User: A loop phenylalanine, set among lysines and arginines, marks this site on a flavodoxin family protein from a Candidatus Lokiarchaeota archaeon.

The target is: MKKVSIIHNSKFGNSKRIADKIAESFSGKFSISVNHMKEINPEDIADNLYGLIIATRIVSFRANSEIRKYIKKISSIRNEPIPKVAVYYTHGTKWKEHFKKTMEKTLDKTENIENVFSESLKVRVKGSKGPIIDGQEQKINDFINNLEVYLEN

The starting minibinder, 70 residues long, is: QKSPEELREEIASDEEVLAQLKRALRRALNDPNPEDEEDREDRREYIRELREYIEETEAEIAALRKELAQ

Predicted complex (target, then binder):
Amino acid sequence: MKKVSIIHNSKFGNSKRIADKIAESFSGKFSISVNHMKEINPEDIADNLYGLIIATRIVSFRANSEIRKYIKKISSIRNEPIPKVAVYYTHGTKWKEHFKKTMEKTLDKTENIENVFSESLKVRVKGSKGPIIDGQEQKINDFINNLEVYLEN
Amino acid sequence: QKSPEELREEIASDEEVLAQLKRALRRALNDPNPEDEEDREDRREYIRELREYIEETEAEIAALRKELAQ
């Protein structure tokens, strides 16, 4: 099975809960793992990585800088491009399209990425801590299904 | 078609975001310089992003106020 890693920077568990749903849905289809970026080094996941799924919080109007650096590090270690990359976001304030532009620039400037999934999920959480605001289950499930199709092609 | 009440609520929401953006910009301008050049360049880019977001938010507020006045 192809190796897929979900790397998150969840502070209060909200983005991790979504990562766990993805991993459960992909069980038996991919060699899937979920790790906090501070719990696993880029060197330990870079080898034979087929799919990288990044779960980031929006902090001060942009994707978190530490997880953006983590992506660059994984890419710099590899001799081959990462075939598939996808991103989803958790945010405590009203979504603005600008919030994802910093991550998109990071991915564009990272040489060792072959393809980036064109769809991204944006999940509203209450305040800074959560919980995930009710009524978002369908868009989360739709994203998971579309992500599976993306990874299979 | 938005009601006058919906327009006023959007304006108030955007004004709160604008205040948050201005505070973030002030912090980015006044915080000590990072030691690493890559981090200094990231802060310069962040400052440019914040200024762009402020301008766009101000333009949105102006457009909403114009619509409300009609």

How do they meet?

Expert: The structures, and every verdict on whether binding improves, weakens or holds, are computed rather than measured. The binder's first helix lays Gln20, Leu21 and Ala24 against target Phe61. Its second helix supplies Tyr46, Tyr53 and acidic residues that face the target's positive charges. Each step is compared with the parent, the best design so far.

User: What if Leu21 goes to Met, Glu45 to Asp and Glu52 to Ala? They respectively touch target Phe61, pair with Lys105 and graze His98.

Expert: The combination is predicted to be tolerated, ranking about level, so the parent stays. Met21 and Asp45 keep the same partners, probably because they conserve the chemistry. Ala52 has no lasting contact, and binder Val17 settles against Phe61.

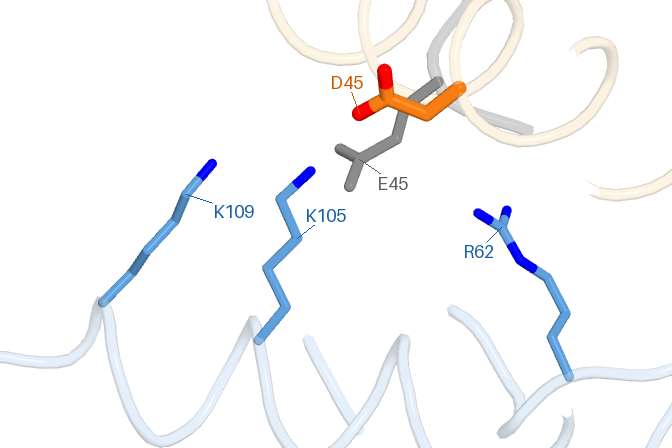
Glu45 to Asp is shown with target Arg62, Lys105 and Lys109, the old side chain gray, the new one orange and target residues blue. These views use one predicted model apiece and draw its polar contacts as dashes; some don't hold up in repeat predictions, and the text doesn't count them.

User: Binder Tyr53 rests on target Phe61 and His98 and hydrogen-bonds to the His98 backbone. What about Tyr53 to Glu?

Expert: That is predicted to be damaging. No reliable pose emerges, but a carboxylate is plausibly a poor replacement for a ring lying against other rings.

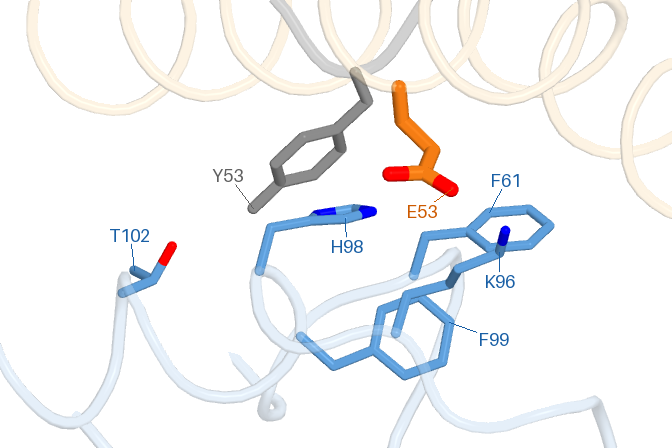
Tyr53 to Glu is shown with target Phe61, His98 and Phe99.

User: And Gln20 to Ile, Asp42 to Val and Tyr53 to Asn together? Gln20 and Tyr53 touch target Phe61, while Asp42 forms salt bridges with target Arg62 and Arg68.

Expert: This step is predicted to be strongly damaging, and the binder's placement is uncertain. Lost charge pairing and lost packing could both contribute, but no single substitution can be blamed.

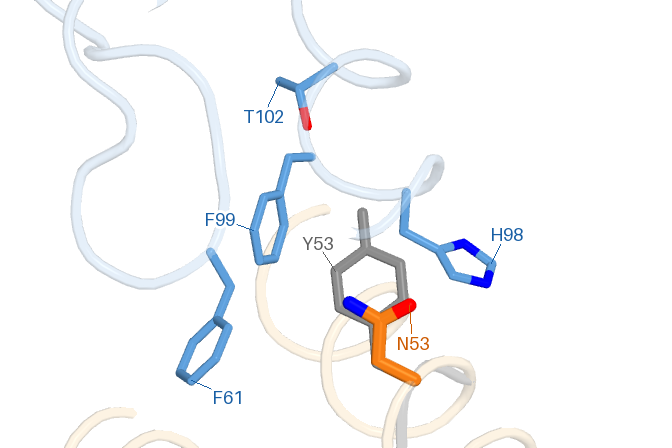
Tyr53 to Asn is laid onto the parent's pose beside target Phe61, His98 and Phe99.

User: Val17, in the first helix, only brushes target Phe61. How does Val17 to Ala fare?

Expert: It is predicted to be tolerated, without displacing the parent. Ala17 makes no stable contact, binder Gln20 and Tyr53 leave Phe61, and binder Glu56 loses its hydrogen bond to target His98. The contacts don't explain why this costs so little.

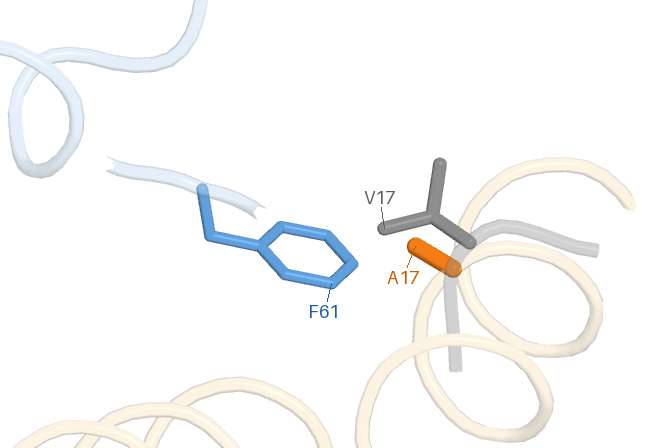
Val17 to Ala is shown beside target Phe61.

User: What about Asp42 to Glu, lengthening the acid that pairs with target Arg62 and Arg68?

Expert: The longer acid is predicted to be damaging. Glu42 keeps only Arg68, and binder Glu49 also loses Arg62. In this parent, the extra methylene seems to upset the salt-bridge geometry.

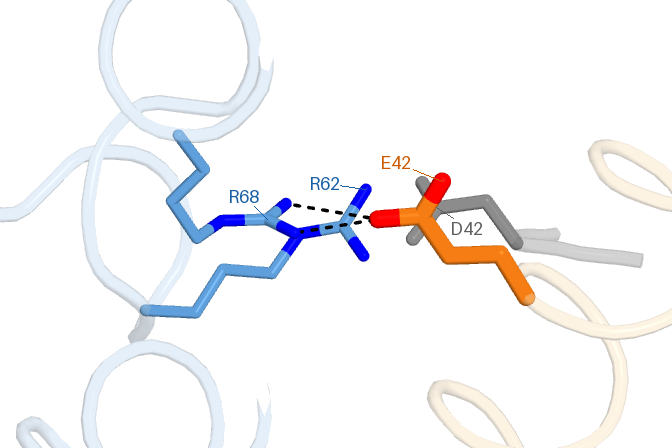
Asp42 to Glu is shown with target Arg62 and Arg68.

User: Binder Glu56 hydrogen-bonds to target His98. Does Glu56 to Gln matter?

Expert: Little changes: it is predicted to be tolerated, and the parent stays. Gln56 has no regular partner, suggesting that this hydrogen bond contributes little.

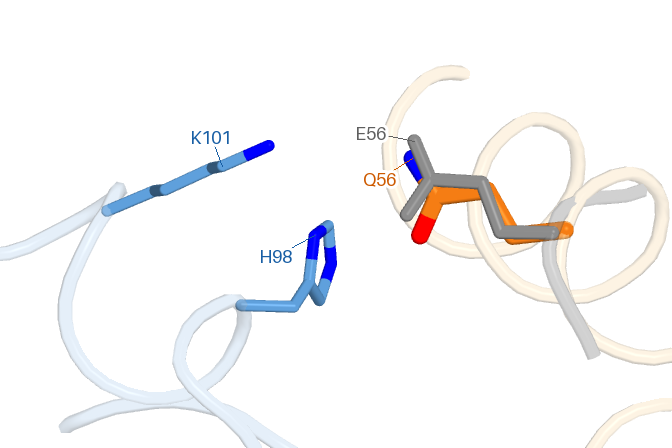
Glu56 to Gln is shown with target His98 and Lys101.

User: Now take Ser13 to Glu, Glu45 to Asp and Glu49 to Met. Ser13 has no stable contact, Glu45 pairs with target Lys105, and Glu49 pairs with target Arg62 and hydrogen-bonds to Thr102.

Expert: Together they are predicted to be advantageous, and all three enter the new parent. Met49 lies against target Phe61 and His98, Asp45 keeps Lys105, and Glu13 has no settled partner. Binder Glu41 gains salt bridges to target Lys105 and Lys109. Both the nonpolar packing and the new charge pairs may help, though their shares cannot be separated.

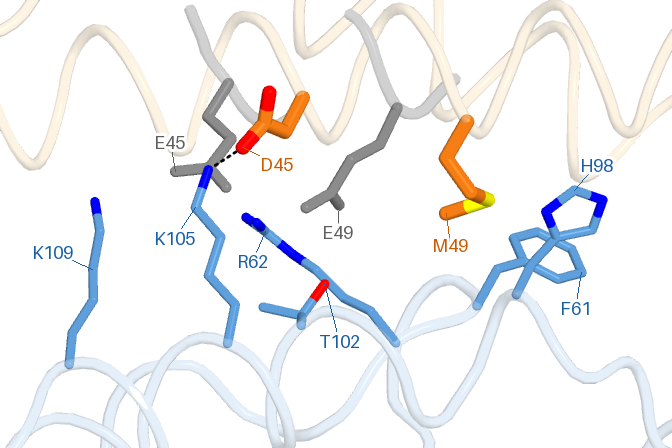
Glu49 to Met and Glu45 to Asp are shown with target Phe61, Arg62, His98 and Lys105.

User: Binder Val17 now grazes target Phe61 and Thr93. What does Val17 to Gln do?

Expert: On this parent it is predicted to be damaging. Gln17 hydrogen-bonds to the backbone of target Lys94, and binder Asp14 pairs with that lysine, so the contacts alone don't account for the decline.

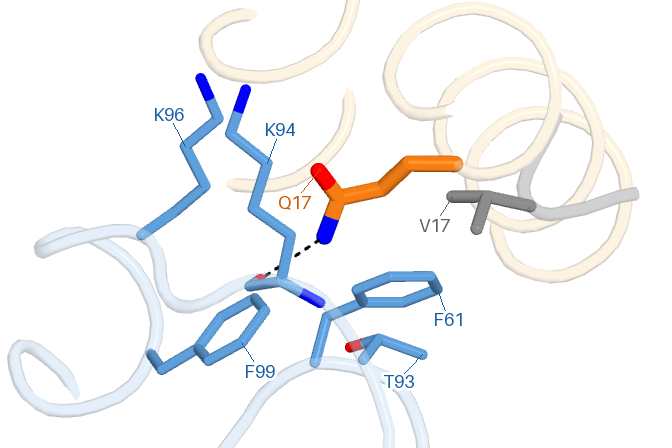
Val17 to Gln is shown with target Phe61, Thr93 and Lys94.

User: And Tyr53 to Asp? The tyrosine currently sits among target Phe61, Lys96, His98 and Phe99.

Expert: Aspartate is predicted to be strongly damaging. It still touches Lys96 and His98 but loses both phenylalanines, and a new salt bridge from binder Asp14 to target Lys94 does not compensate. A short, charged side chain probably leaves this nonpolar patch poorly covered.

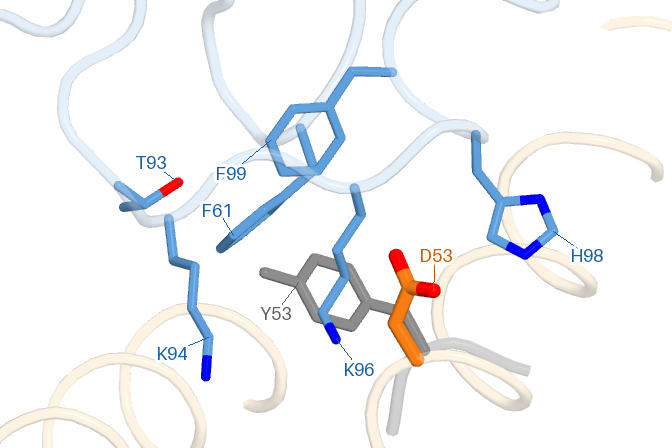
Tyr53 to Asp is shown with target Phe61, Lys96, His98 and Phe99.

User: Binder Tyr46 hydrogen-bonds to the backbone of target Ser60 and leans on Arg62. What about Tyr46 to His?

Expert: This substitution is predicted to be damaging. His46 keeps both interactions, but binder Glu41 loses target Lys105 and Lys109. The smaller ring may seat the helix differently.

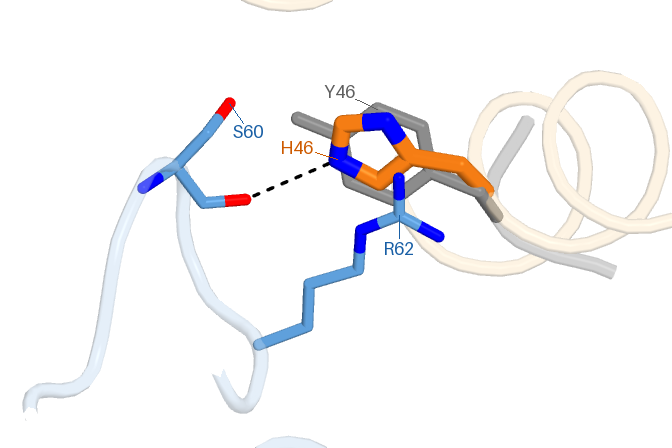
Tyr46 to His is shown with target Ser60 and Arg62.

User: What if Glu41, the partner of those two lysines, goes to Tyr?

Expert: That too is predicted to be damaging. Tyr41 only skims target Lys109, although binder Asp14 gains target Lys94. The likely cost is losing a negative charge between positive ones.

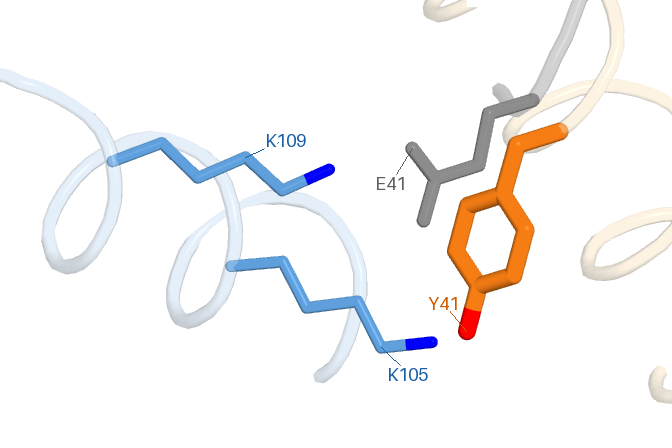
Glu41 to Tyr is shown with target Lys105 and Lys109.

User: How about Tyr53 to Met, in that patch of target Phe61, Lys96, His98 and Phe99?

Expert: Methionine is predicted to be advantageous and is carried forward. It touches the same residues, though binder Leu50 leaves Phe61. Given the results with Glu and Asp, the patch appears to want nonpolar bulk, and a flexible chain may fit it better than a rigid ring.

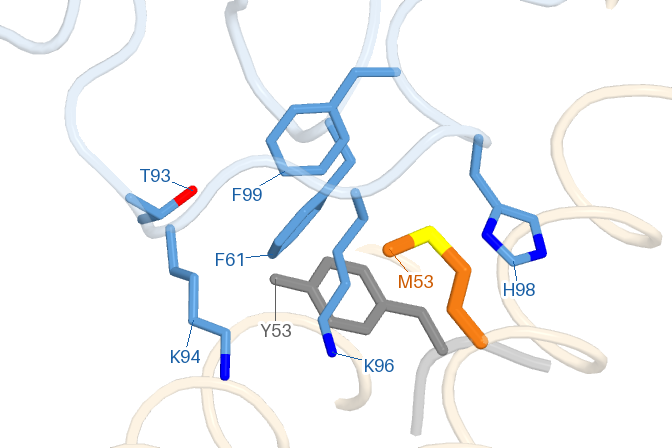
Tyr53 to Met is shown with target Phe61, Lys96, His98 and Phe99.

User: Binder Leu21 also lies against target Phe61. What happens with Leu21 to Gln?

Expert: It is predicted to be tolerated, but is not kept. Gln21 still meets Phe61, perhaps through its methylenes. Meanwhile binder Val17 gains target Thr93, and Met53 loses target Lys96.

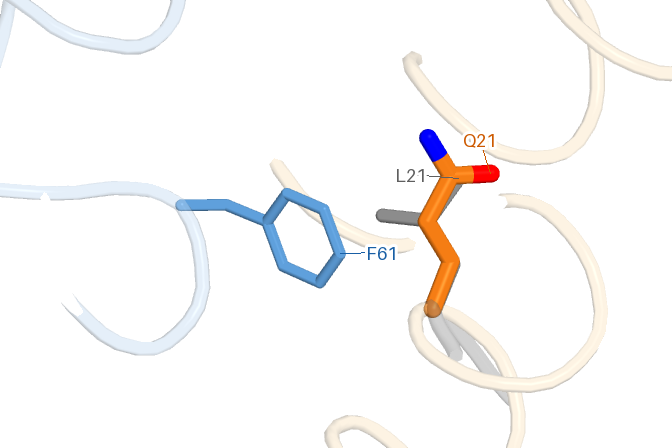
Leu21 to Gln is shown beside target Phe61.

User: Consider Glu41 to Lys, Asp42 to His and Glu60 to Arg. On the target, Glu41 pairs with Lys105 and Lys109, Asp42 with Arg62 and Arg68, and Glu60 with Lys94 and Lys96.

Expert: The set is predicted to be strongly damaging. The binder shifts, with His42 against target His98 and neither Lys41 nor Arg60 finding a stable partner. Some contacts form elsewhere, but salt bridges to target Lys69, Lys72 and Arg124 also disappear. Repulsion from the positive surface is a likely contributor, though no substitution is isolated.

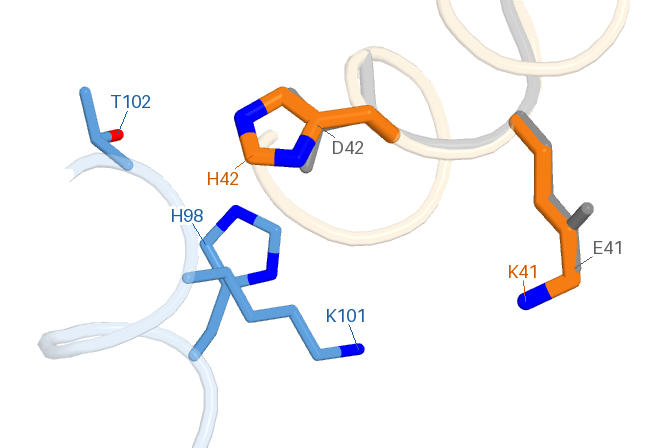
Asp42 to His and Glu41 to Lys are shown near target His98, Lys101 and Thr102, with the old binder laid onto the new pose.

User: In the present parent, binder Glu13 pairs with target Arg124. What about Glu13 to Gln?

Expert: Removing that charge is predicted to be tolerated, and the parent stands. The salt bridge goes, as does the one from binder Glu60 to target Lys94, so both seem dispensable.

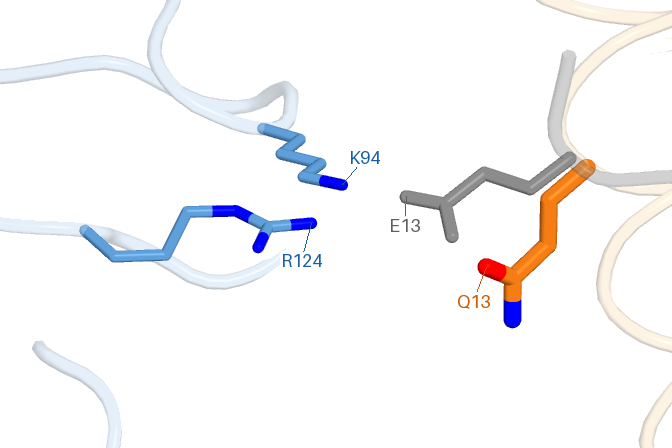
Glu13 to Gln is shown with target Lys94 and Arg124.

User: And Tyr46 to Trp, where the tyrosine meets target Ser60 and Arg62?

Expert: The larger ring is predicted to be strongly damaging. Trp46 contacts target Phe61 and Arg62 but lacks the Ser60 hydrogen bond. Among other rearrangements, binder Met49 loses target Phe61 and His98. Taken with histidine, this suggests that tyrosine's particular size and reach matter.

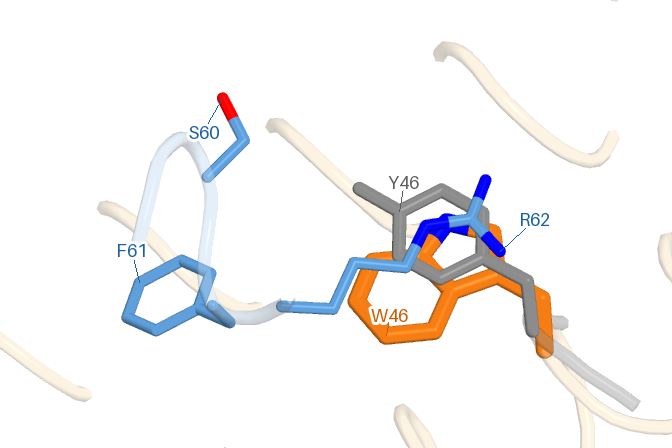
Tyr46 to Trp is shown with target Ser60, Phe61 and Arg62.

User: What does Val17 to Gln do on the Met53 parent, where the valine just brushes target Phe61?

Expert: Here it is predicted to be advantageous, and it joins the parent. Gln17 hydrogen-bonds to target Thr93 as well as the Lys94 backbone. Binder Leu50 regains Phe61, Met49 trades Phe61 for Arg62, and Thr57 bonds to target Lys96, while salt bridges to Lys69 and Lys96 lapse. The two parents given this substitution differ only at position 53, so methionine may leave glutamine room that tyrosine does not.

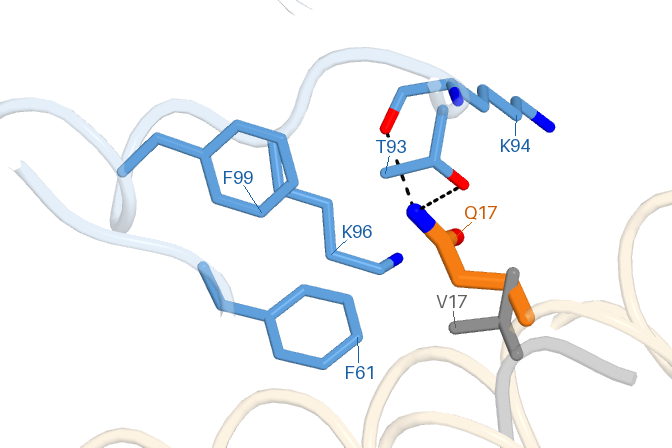
Val17 to Gln is shown with target Phe61, Thr93, Lys94 and Phe99.

User: What about Ala24 to Val, Asp42 to Glu and Glu60 to Asp? Their target partners are, respectively, Phe61, the Arg62 and Arg68 pair, and Lys94.

Expert: This step is predicted to be tolerated, leaving the parent in place. Val24 touches target Ser60 and Phe61, and Asp60 grazes target Lys96, which binder Glu56 now pairs with. Binder Met49 loses Arg62, but Glu42 holds both arginines this time, which may be why the earlier penalty is not seen. The accompanying substitutions could also mask it.

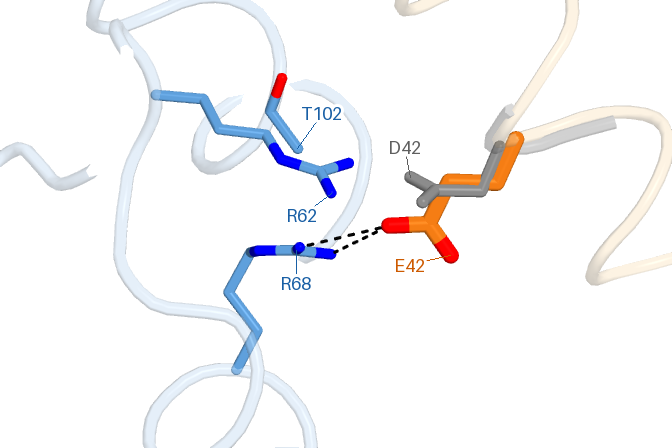
Asp42 to Glu is shown with target Arg62, Arg68 and Thr102.

User: Where does that leave the design?

Expert: The best design carries Ser13 to Glu, Val17 to Gln, Glu45 to Asp, Glu49 to Met and Tyr53 to Met. It ranks far above the start in the predictions, and its interface is modelled with confidence.

Its sequence is: QKSPEELREEIAEDEEQLAQLKRALRRALNDPNPEDEEDREDRRDYIRMLREMIEETEAEIAALRKELAQ

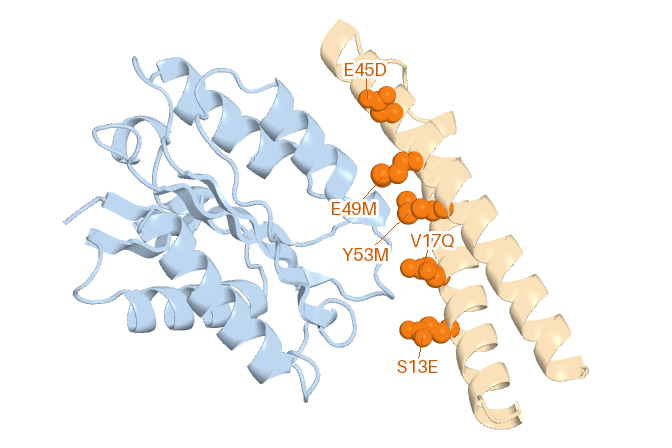
The whole complex is shown with the target pale blue, the binder pale orange and side chains that differ from the start as orange spheres.

User: So what does this target want from a binder?

Expert: The predictions favor a nonpolar center flanked by acids. Methionine at binder position 53 covers target Phe61, His98 and Phe99, with Met49 and Leu50 packing nearby. Tyrosine suits position 46, reaching the target's Ser60 backbone while resting on Arg62. Glutamine at 17 bonds to the target loop at Thr93 and Lys94, and is favored alongside Met53 but not Tyr53.

Around that center, they favor an acid at 41 for target Lys105 and Lys109, and one at 42 that reaches both Arg62 and Arg68, most dependably aspartate. Binder positions 13, 21 and 56 each accept glutamine with little predicted change. The things to avoid are acids at 53, histidine or tryptophan at 46, and trading the acids at 41 and 42 for neutral or positive side chains.